The target is protein S100: MVRVGQGSWYQLKHASAQTVMEAAICTIVTQFKTHAGKDGSSSTLSKDEFQNLVTAQLPNYVKNASDPGAIEQLMGSLDENNDGELNFSEFWQLMGKLASKQGGFGQ

The starting nanobody, numbered sequentially along its chain: QVQLVESGGGLVQAGASLRLSCAASGSINDDDIDAIGWYRQAPGKQRELVAAIRNEDGRTNYADSVKGRFTISRDRAKNMVYLQMNSLKPEDTAVYYCNFLEFLPYLIEWSWGQGTQVTVSS

Folding the sequences together gives this model.
Amino acid sequence: MVRVGQGSWYQLKHASAQTVMEAAICTIVTQFKTHAGKDGSSSTLSKDEFQNLVTAQLPNYVKNASDPGAIEQLMGSLDENNDGELNFSEFWQLMGKLASKQGGFGQ
Amino acid sequence: QVQLVESGGGLVQAGASLRLSCAASGSINDDDIDAIGWYRQAPGKQRELVAAIRNEDGRTNYADSVKGRFTISRDRAKNMVYLQMNSLKPEDTAVYYCNFLEFLPYLIEWSWGQGTQVTVSS
Repeated sequence: MVRVGQGSWYQLKHASAQTVMEAAICTIVTQFKTHAGKDGSSSTLSKDEFQNLVTAQLPNYVKNASDPGAIEQLMGSLDENNDGELNFSEFWQLMGKLASKQGGFGQ
Repeated sequence: QVQLVESGGGLVQAGASLRLSCAASGSINDDDIDAIGWYRQAPGKQRELVAAIRNEDGRTNYADSVKGRFTISRDRAKNMVYLQMNSLKPEDTAVYYCNFLEFLPYLIEWSWGQGTQVTVSS
């Protein structure tokens, strides 16, 4: 539904009063849920779901995303319980690693 | 930039063992390395991950087809990566590549060597 007096605003799954940082977190959570739910009501990312997510949302960071072996290696480095899937906490580690390197925050 | 050179390949009979080596050189920053791996590519097939080490804690992963037969290891002091391949089978015939997976500013990068041929005859 579009409201003429207020432009073409849509009420999405985010609160309209969110800060920039809150919206960024919400966006990342939404992308995880969208891809993790593709094969059912799973709360984890399979290898194929992870590959699809990084290809769609991180193409400038991950240039080898079409290589299943490369994705498997990256996924394995994040998969703390070694169950072949990524829960949100494990996926968030990827976000933290990317941000740390981008920001120049050395260890 | 990391530069990688594989060695140790050759022609062997089924049941034999081989040890592949990968010498890493160039600008190596251990803090950038996320994972190290061995891949293989047989003629007409896609390159597949065979074994990997997570740099943080040394935890390893293997393809199901090589579990119990292959062992990946690393010598950080010498910048060497190894793949011990035991009980070799004809289906292990491939070009083997080592690689480093690095997290860099704005980029996740896989660096590859030129590969070493392993041929297993029946």

Every structure and binding outcome here comes from prediction, and none has been measured.

Trial 1 mutates leucine 101 to isoleucine and phenylalanine 103 to methionine, both in the binder's CDR3. Predicted binding is impaired, and the starting design remains the parent. Ile101 still rests against target Gln73 and Leu74. Met103 keeps target Lys97 and Lys101 but loses Leu74, Leu94 and Leu98, which suggests that the ring fills a hydrophobic patch the thinner side chain cannot.

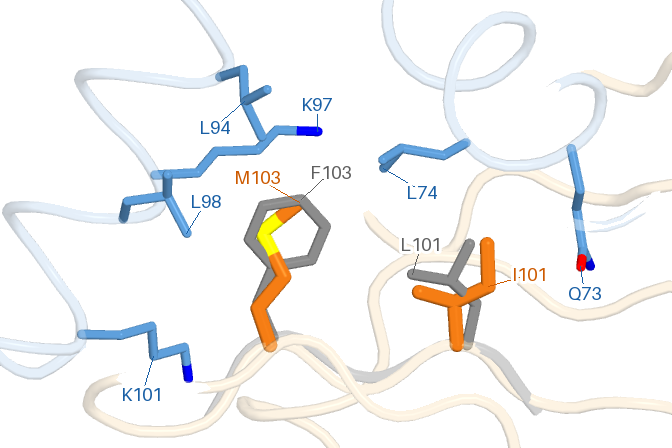
Leucine 101 to isoleucine and phenylalanine 103 to methionine, with old side chains gray, new ones orange, and target residues including Leu74, Leu94 and Leu98 blue. In every panel, a dashed line is a polar contact in that particular model; a bond that most other predictions lack is treated as absent in the text.

Trial 2 changes aspartate 34 to asparagine in CDR1 and threonine 60 to proline in CDR2. According to the prediction, this variant binds better than the parent, and it takes over. Asn34 keeps the hydrogen bond to target Ser77 and replaces the salt bridge to Lys97 with a hydrogen bond. Position 60 makes no stable contact before or after, but nearby Arg59 gains target Asn82 while Arg54 loses its salt bridge to target Glu80. Proline may reshape CDR2, though neither mutation can be credited alone.

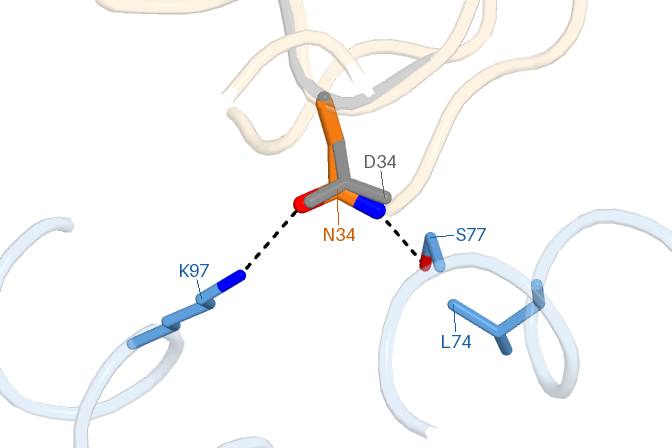
Aspartate 34 to asparagine, with target Leu74, Ser77 and Lys97.

Trial 3 pairs asparagine 34 to leucine with glutamate 56 to tyrosine in CDR2. The predicted outcome is a large loss of affinity, so the parent stays. Leu34 touches target Lys97 but cannot hydrogen-bond to it or to Ser77. Tyr56 gives up a salt bridge to the same lysine and only grazes target Glu80. Stripping Lys97 of polar partners is a likely cost, and binder Asp31 and Arg59 lose hydrogen bonds too.

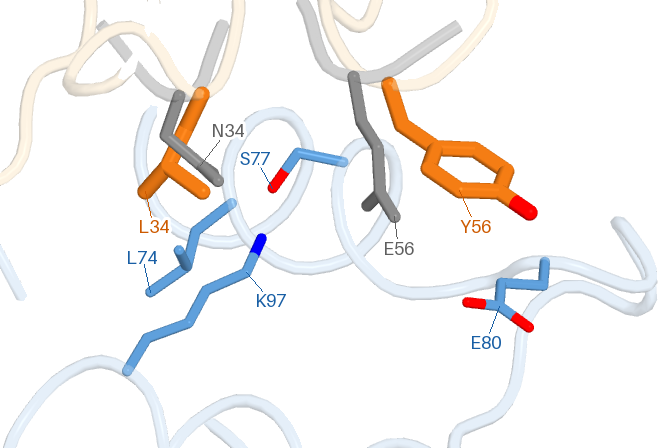
Asparagine 34 to leucine and glutamate 56 to tyrosine, with target Ser77, Glu80 and Lys97.

Trial 4 takes leucine 107 to phenylalanine and tryptophan 110 to glutamate in CDR3. For this pair, computed binding is far lower, and neither is kept. No reliable pose emerges to show new contacts. In the parent, Leu107 is peripheral, whereas Trp110 covers target Val62, Asn64, Ala70 and Leu74 and hydrogen-bonds to Gln73. A charge on that largely nonpolar surface is the likelier problem.

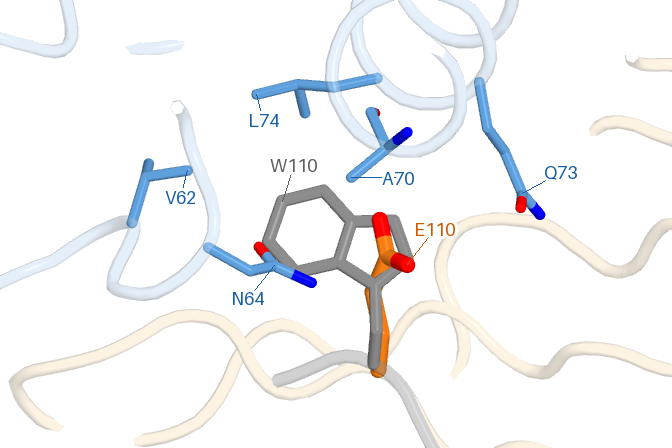
Tryptophan 110 to glutamate, with target Val62, Asn64, Ala70, Gln73 and Leu74.

Trial 5 changes aspartate 31 to glutamine in CDR1 and arginine 59 to histidine in CDR2. Following these mutations, the nanobody is predicted to bind about as strongly as before, and the parent is retained. Gln31 loses touch with target Gln107 but preserves the backbone hydrogen bond to Lys101. His59 stays against target Asn82 while dropping the bonds to the backbone of Gly76, Asp79 and Glu80. Binder Arg54 may compensate with new bonds to target Gly76, Asp79 and Asn82.

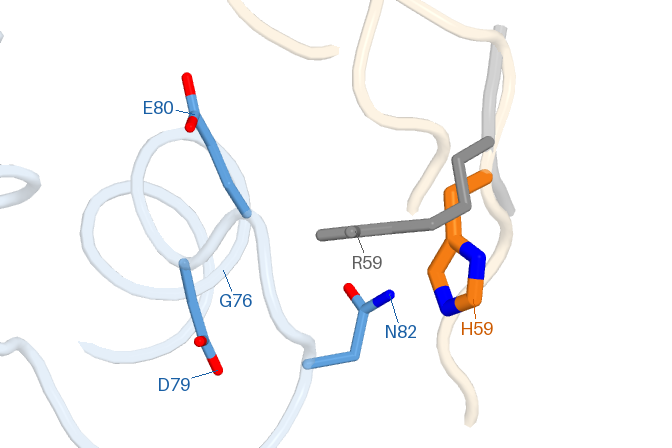
Arginine 59 to histidine, with target Gly76, Asp79, Glu80 and Asn82.

Trial 6 mutates asparagine 34 to glutamate and arginine 59 to threonine. Modelled binding is severely impaired, and the variant is dropped. Glu34 still hydrogen-bonds to target Ser77 and forms a salt bridge with Lys97, so its contacts show no obvious defect. Thr59 loses the arginine's whole hold on the target from Gly76 to Asn82, probably because it is too short.

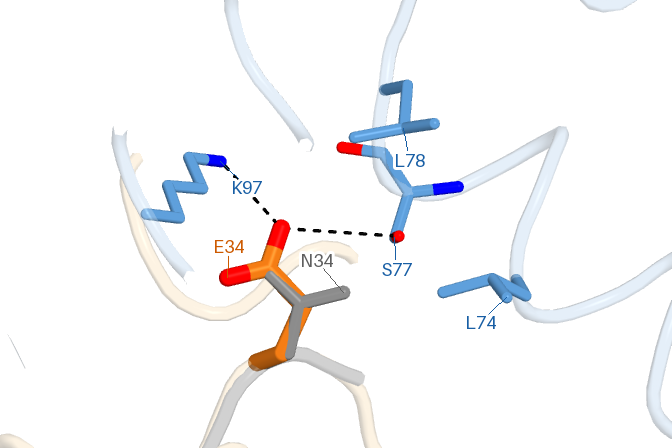
Asparagine 34 to glutamate, with target Leu74, Ser77, Leu78 and Lys97.

Trial 7 combines asparagine 34 to glutamate with arginine 59 to lysine. The prediction has it binding far worse than the parent, which stays. Glu34 pairs with target Lys97 but no longer hydrogen-bonds to Ser77, and Lys59 bonds only to the backbone of target Glu80. Lysine's amine seems unable to span the loop as arginine's broad guanidinium does, although Glu34 could contribute to both this loss and the previous one.

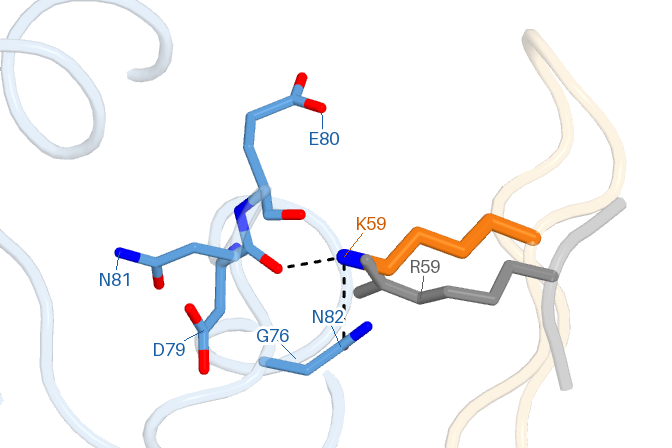
Arginine 59 to lysine, with target Gly76, Asp79, Glu80 and Asn82.

Trial 8 changes arginine 54 to lysine and arginine 59 to lysine in CDR2. The predicted result is a steep loss of affinity, and both arginines stay. Lys54 still touches target Ser77 but loses the bond to its backbone and the contact with Glu80. Lys59 makes no lasting contact. Since charge is conserved, the arginines' reach and hydrogen-bond geometry appear to matter.

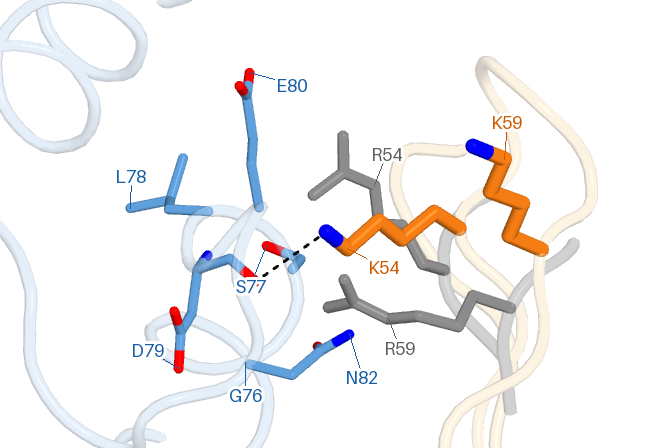
Arginine 54 to lysine and arginine 59 to lysine, with target Gly76, Ser77, Asp79 and Glu80.

Trial 9 takes leucine 101 to alanine and tyrosine 106 to arginine in CDR3. For this variant, predicted binding is much lower, and the parent stands. The binder cannot be placed with confidence. In the parent, Leu101 lies on target Gln73 and Leu74, and Tyr106 on target Gln102. Alanine plausibly leaves a gap in the middle of the interface, but the arginine's share is unknown.

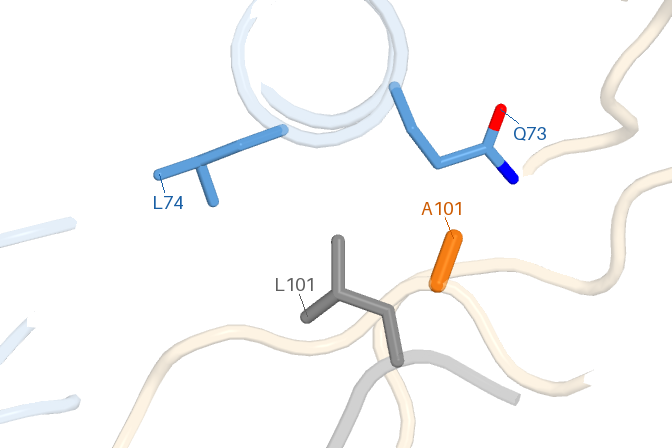
Leucine 101 to alanine, with target Gln73 and Leu74.

Trial 10 mutates aspartate 31 to tyrosine and tyrosine 106 to valine. After these changes, the nanobody is expected to bind more weakly, and they are set aside. Tyr31 lies against target Lys101, Gly106 and Gln107 but lacks the backbone hydrogen bond to Lys101. Val106 leaves target Gln102, and binder Pro105 comes off target Lys101. The new aromatic packing apparently does not repay what is lost.

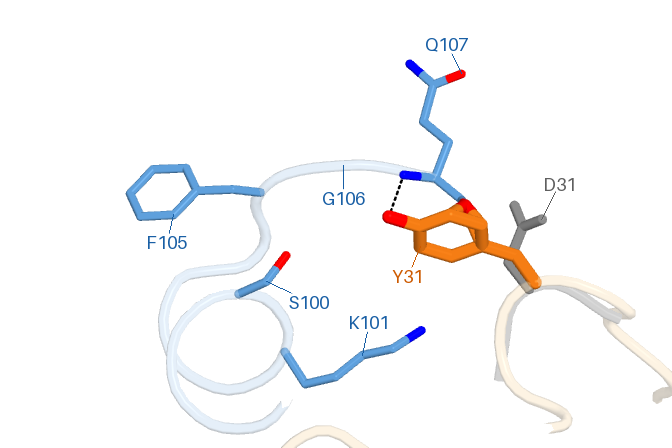
Aspartate 31 to tyrosine, with target Lys101, Gly106 and Gln107.

Trial 11 pairs aspartate 32 to glutamate in CDR1 with leucine 101 to alanine. Computed binding is greatly impaired, and the parent is unchanged. There is no dependable pose to inspect. Glutamate retains the charge that Asp32 uses in its salt bridge to target Lys101, so suspicion falls more on the alanine, shared with trial 9.

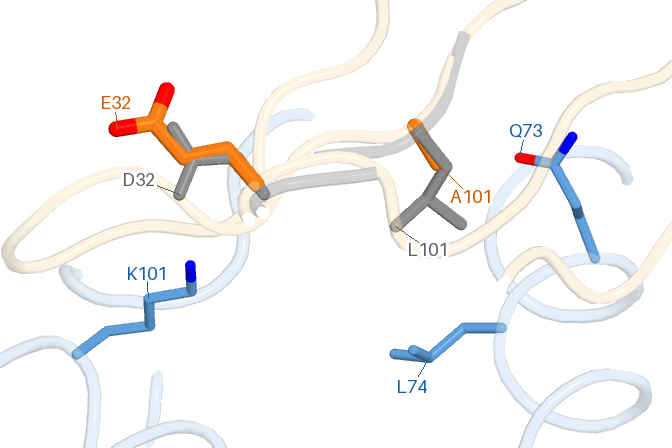
Aspartate 32 to glutamate and leucine 101 to alanine, with target Gln73, Leu74 and Lys101.

Trial 12 changes leucine 101 to glutamate and tyrosine 106 to leucine. By prediction, the variant binds far worse than the parent and is discarded. Its placement is uncertain, but a carboxylate where leucine meets target Gln73 and Leu74 would probably be costly to bury. The effect of removing the tyrosine from target Gln102 cannot be separated out.

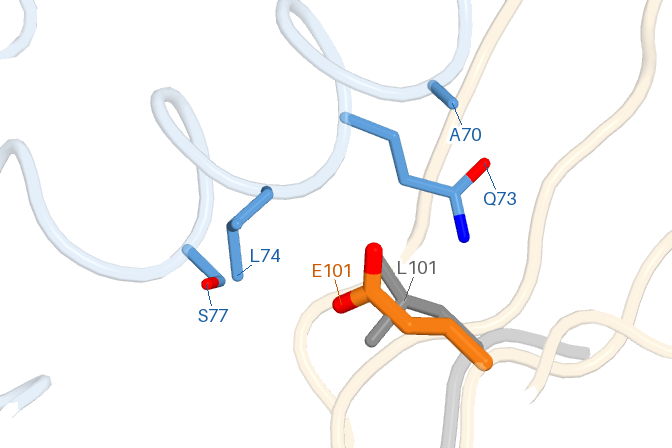
Leucine 101 to glutamate, with target Ala70, Gln73, Leu74 and Ser77.

Trial 13 mutates alanine 35 to glutamine in CDR1 and tryptophan 110 to phenylalanine. The computed outcome is a large drop in affinity, so the parent continues. Gln35 contacts target Ser77 instead of Gln73. Phe110 preserves the tryptophan's packing but has no ring nitrogen to bond with target Gln73, and binder Tyr39 loses its bonds to target Gln73 and Gly69. A disrupted polar network around Gln73 is the probable cause.

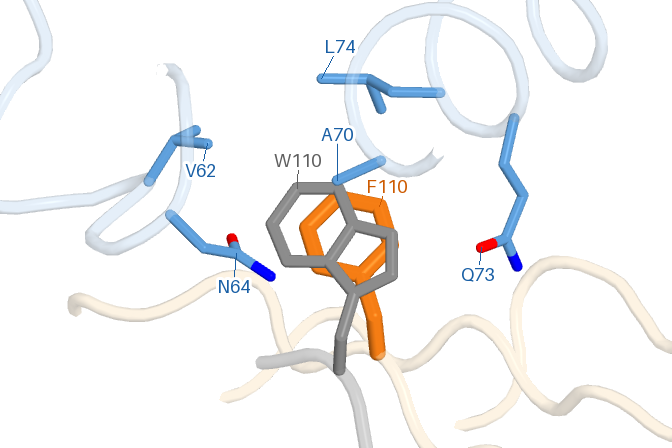
Tryptophan 110 to phenylalanine, with target Val62, Asn64, Ala70, Gln73 and Leu74.

Trial 14 takes leucine 101 to phenylalanine and tyrosine 106 to tryptophan. For these mutations, modelled binding is far lower, and neither carries forward. No trustworthy complex is obtained. The ring may be too bulky for the leucine's place on target Gln73 and Leu74, though the larger residue near target Gln102 could also interfere.

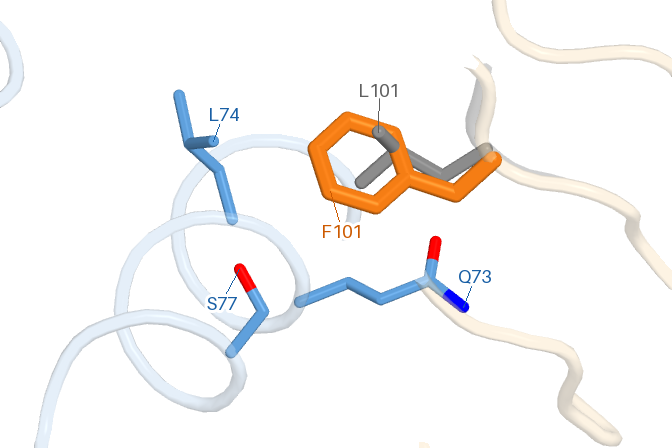
Leucine 101 to phenylalanine, with target Gln73, Leu74 and Ser77.

Trial 15 combines aspartate 32 to leucine with alanine 52 to valine in CDR2. Following the change, the nanobody is predicted to bind much more weakly, and the parent stays. The pose is unresolved. Leucine cannot form the salt bridge to target Lys101, and valine may crowd target Gln73, which Ala52 only brushes. Either could be responsible.

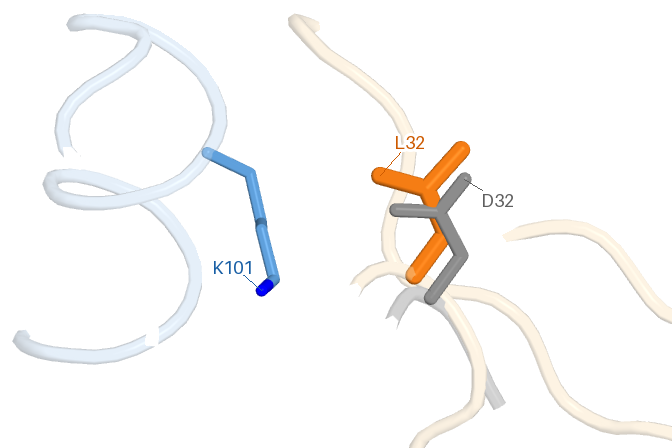
Aspartate 32 to leucine, with target Lys101.

Trial 16 changes tyrosine 106 to histidine and leucine 107 to glycine. Predicted binding is improved, and this variant becomes the parent. His106 leaves target Gln102 and skims Asn60 and Tyr61, while Gly107, like the leucine, makes only marginal contact. Binder Pro105 and Ile108 lose their packing against target Lys101 and Val62, respectively. The contacts do not explain the gain, though glycine might ease strain in CDR3.

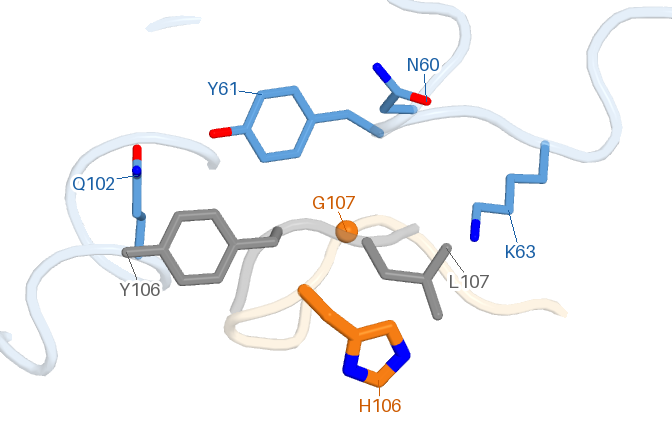
Tyrosine 106 to histidine and leucine 107 to glycine, with target Asn60, Tyr61, Lys63 and Gln102.

Trial 17 mutates asparagine 34 to aspartate and alanine 35 to serine. The predicted outcome is a gain of affinity, and both are carried forward. Asp34 keeps the bond to target Ser77 and restores the salt bridge to Lys97. Ser35 turns simple packing against target Gln73 into a hydrogen bond. Both suit their partners, but neither is tested alone, and trial 2 improves with the opposite exchange at position 34.

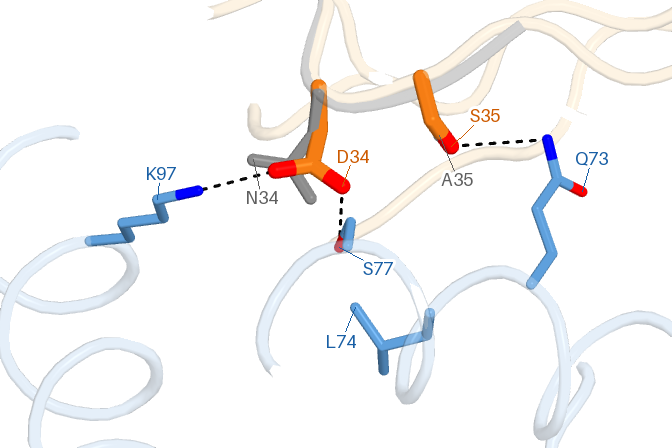
Asparagine 34 to aspartate and alanine 35 to serine, with target Gln73, Ser77 and Lys97.

Trial 18 takes phenylalanine 103 to leucine and leucine 104 to isoleucine in CDR3. For this pair, computed binding is lower, and the parent is kept. Either side chain at 104 hardly reaches target Lys101. Leu103, like methionine in trial 1, retains target Lys97 and Lys101 but loses Leu74, Leu94 and Leu98, strengthening the inference that this patch favors the ring.

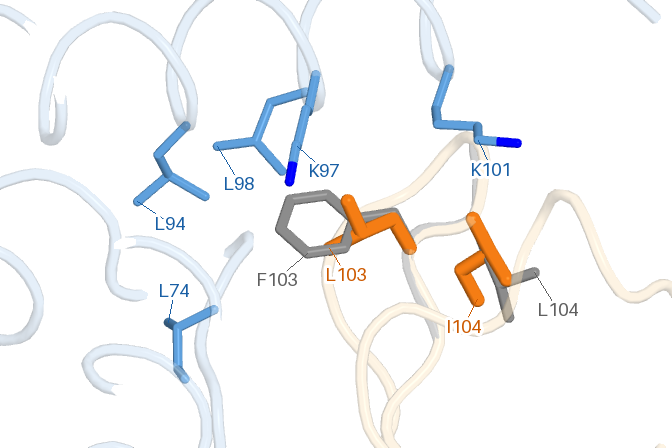
Phenylalanine 103 to leucine and leucine 104 to isoleucine, with target Leu74, Leu94, Leu98 and Lys101.

Trial 19 changes aspartate 32 to arginine and glycine 37 to aspartate in CDR1. With these mutations, the nanobody is expected to bind far more weakly, and the parent stands. No clear pose results. Arginine would face target Lys101 with a like charge in place of a salt bridge, and aspartate adds bulk and charge where glycine just reaches target Gln73. Both are plausible causes.

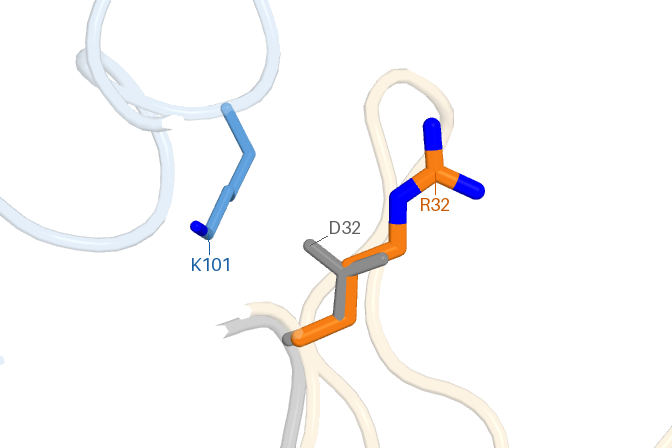
Aspartate 32 to arginine, with target Lys101.

The best design overall is the one from trial 17: QVQLVESGGGLVQAGASLRLSCAASGSINDDDIDSIGWYRQAPGKQRELVAAIRNEDGRPNYADSVKGRFTISRDRAKNMVYLQMNSLKPEDTAVYYCNFLEFLPHGIEWSWGQGTQVTVSS

It is predicted to bind far better than the start, with a confidently modelled interface. Its net mutations are alanine 35 to serine, threonine 60 to proline, tyrosine 106 to histidine and leucine 107 to glycine.

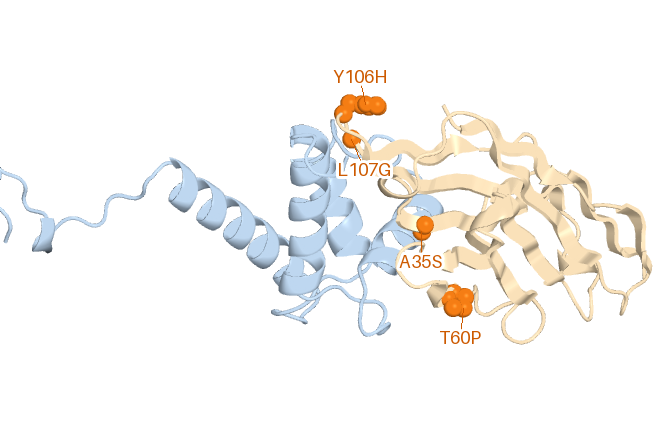
The whole final complex, with the target pale blue, the binder pale orange and side chains that differ from the start as orange spheres.

The predictions favor a hydrophobic CDR3 core around target Leu74. That means binder Leu101 against target Gln73 and Leu74, Phe103 reaching target Leu94 and Leu98, and Trp110 covering target Val62 and Ala70. Binder Ile108, never varied, adds packing and a backbone bond to target Tyr61. Beside this core, target Gln73 is best served by hydrogen-bonding partners, here binder Ser35, Tyr39, Asn99 and Trp110.

Around the rim, the predictions favor binder Asp32 opposite target Lys101, and a short polar residue at 34, aspartate or asparagine, for target Ser77 and Lys97. Arginines at binder 54 and 59 grip the target backbone from Gly76 to Glu80, with histidine tolerated at 59 in the one pairing tried. Binder positions 60, 106 and 107 make little contact in the best design and offer room for variation.

Because every mutation comes paired with another, the cautions are inferences. In the binder, the predictions argue against tiny, charged or aromatic residues at 101, losing the ring at 103, replacing Trp110, removing the negative charge at 32, putting leucine or glutamate at 34, and treating lysine as a substitute for the CDR2 arginines.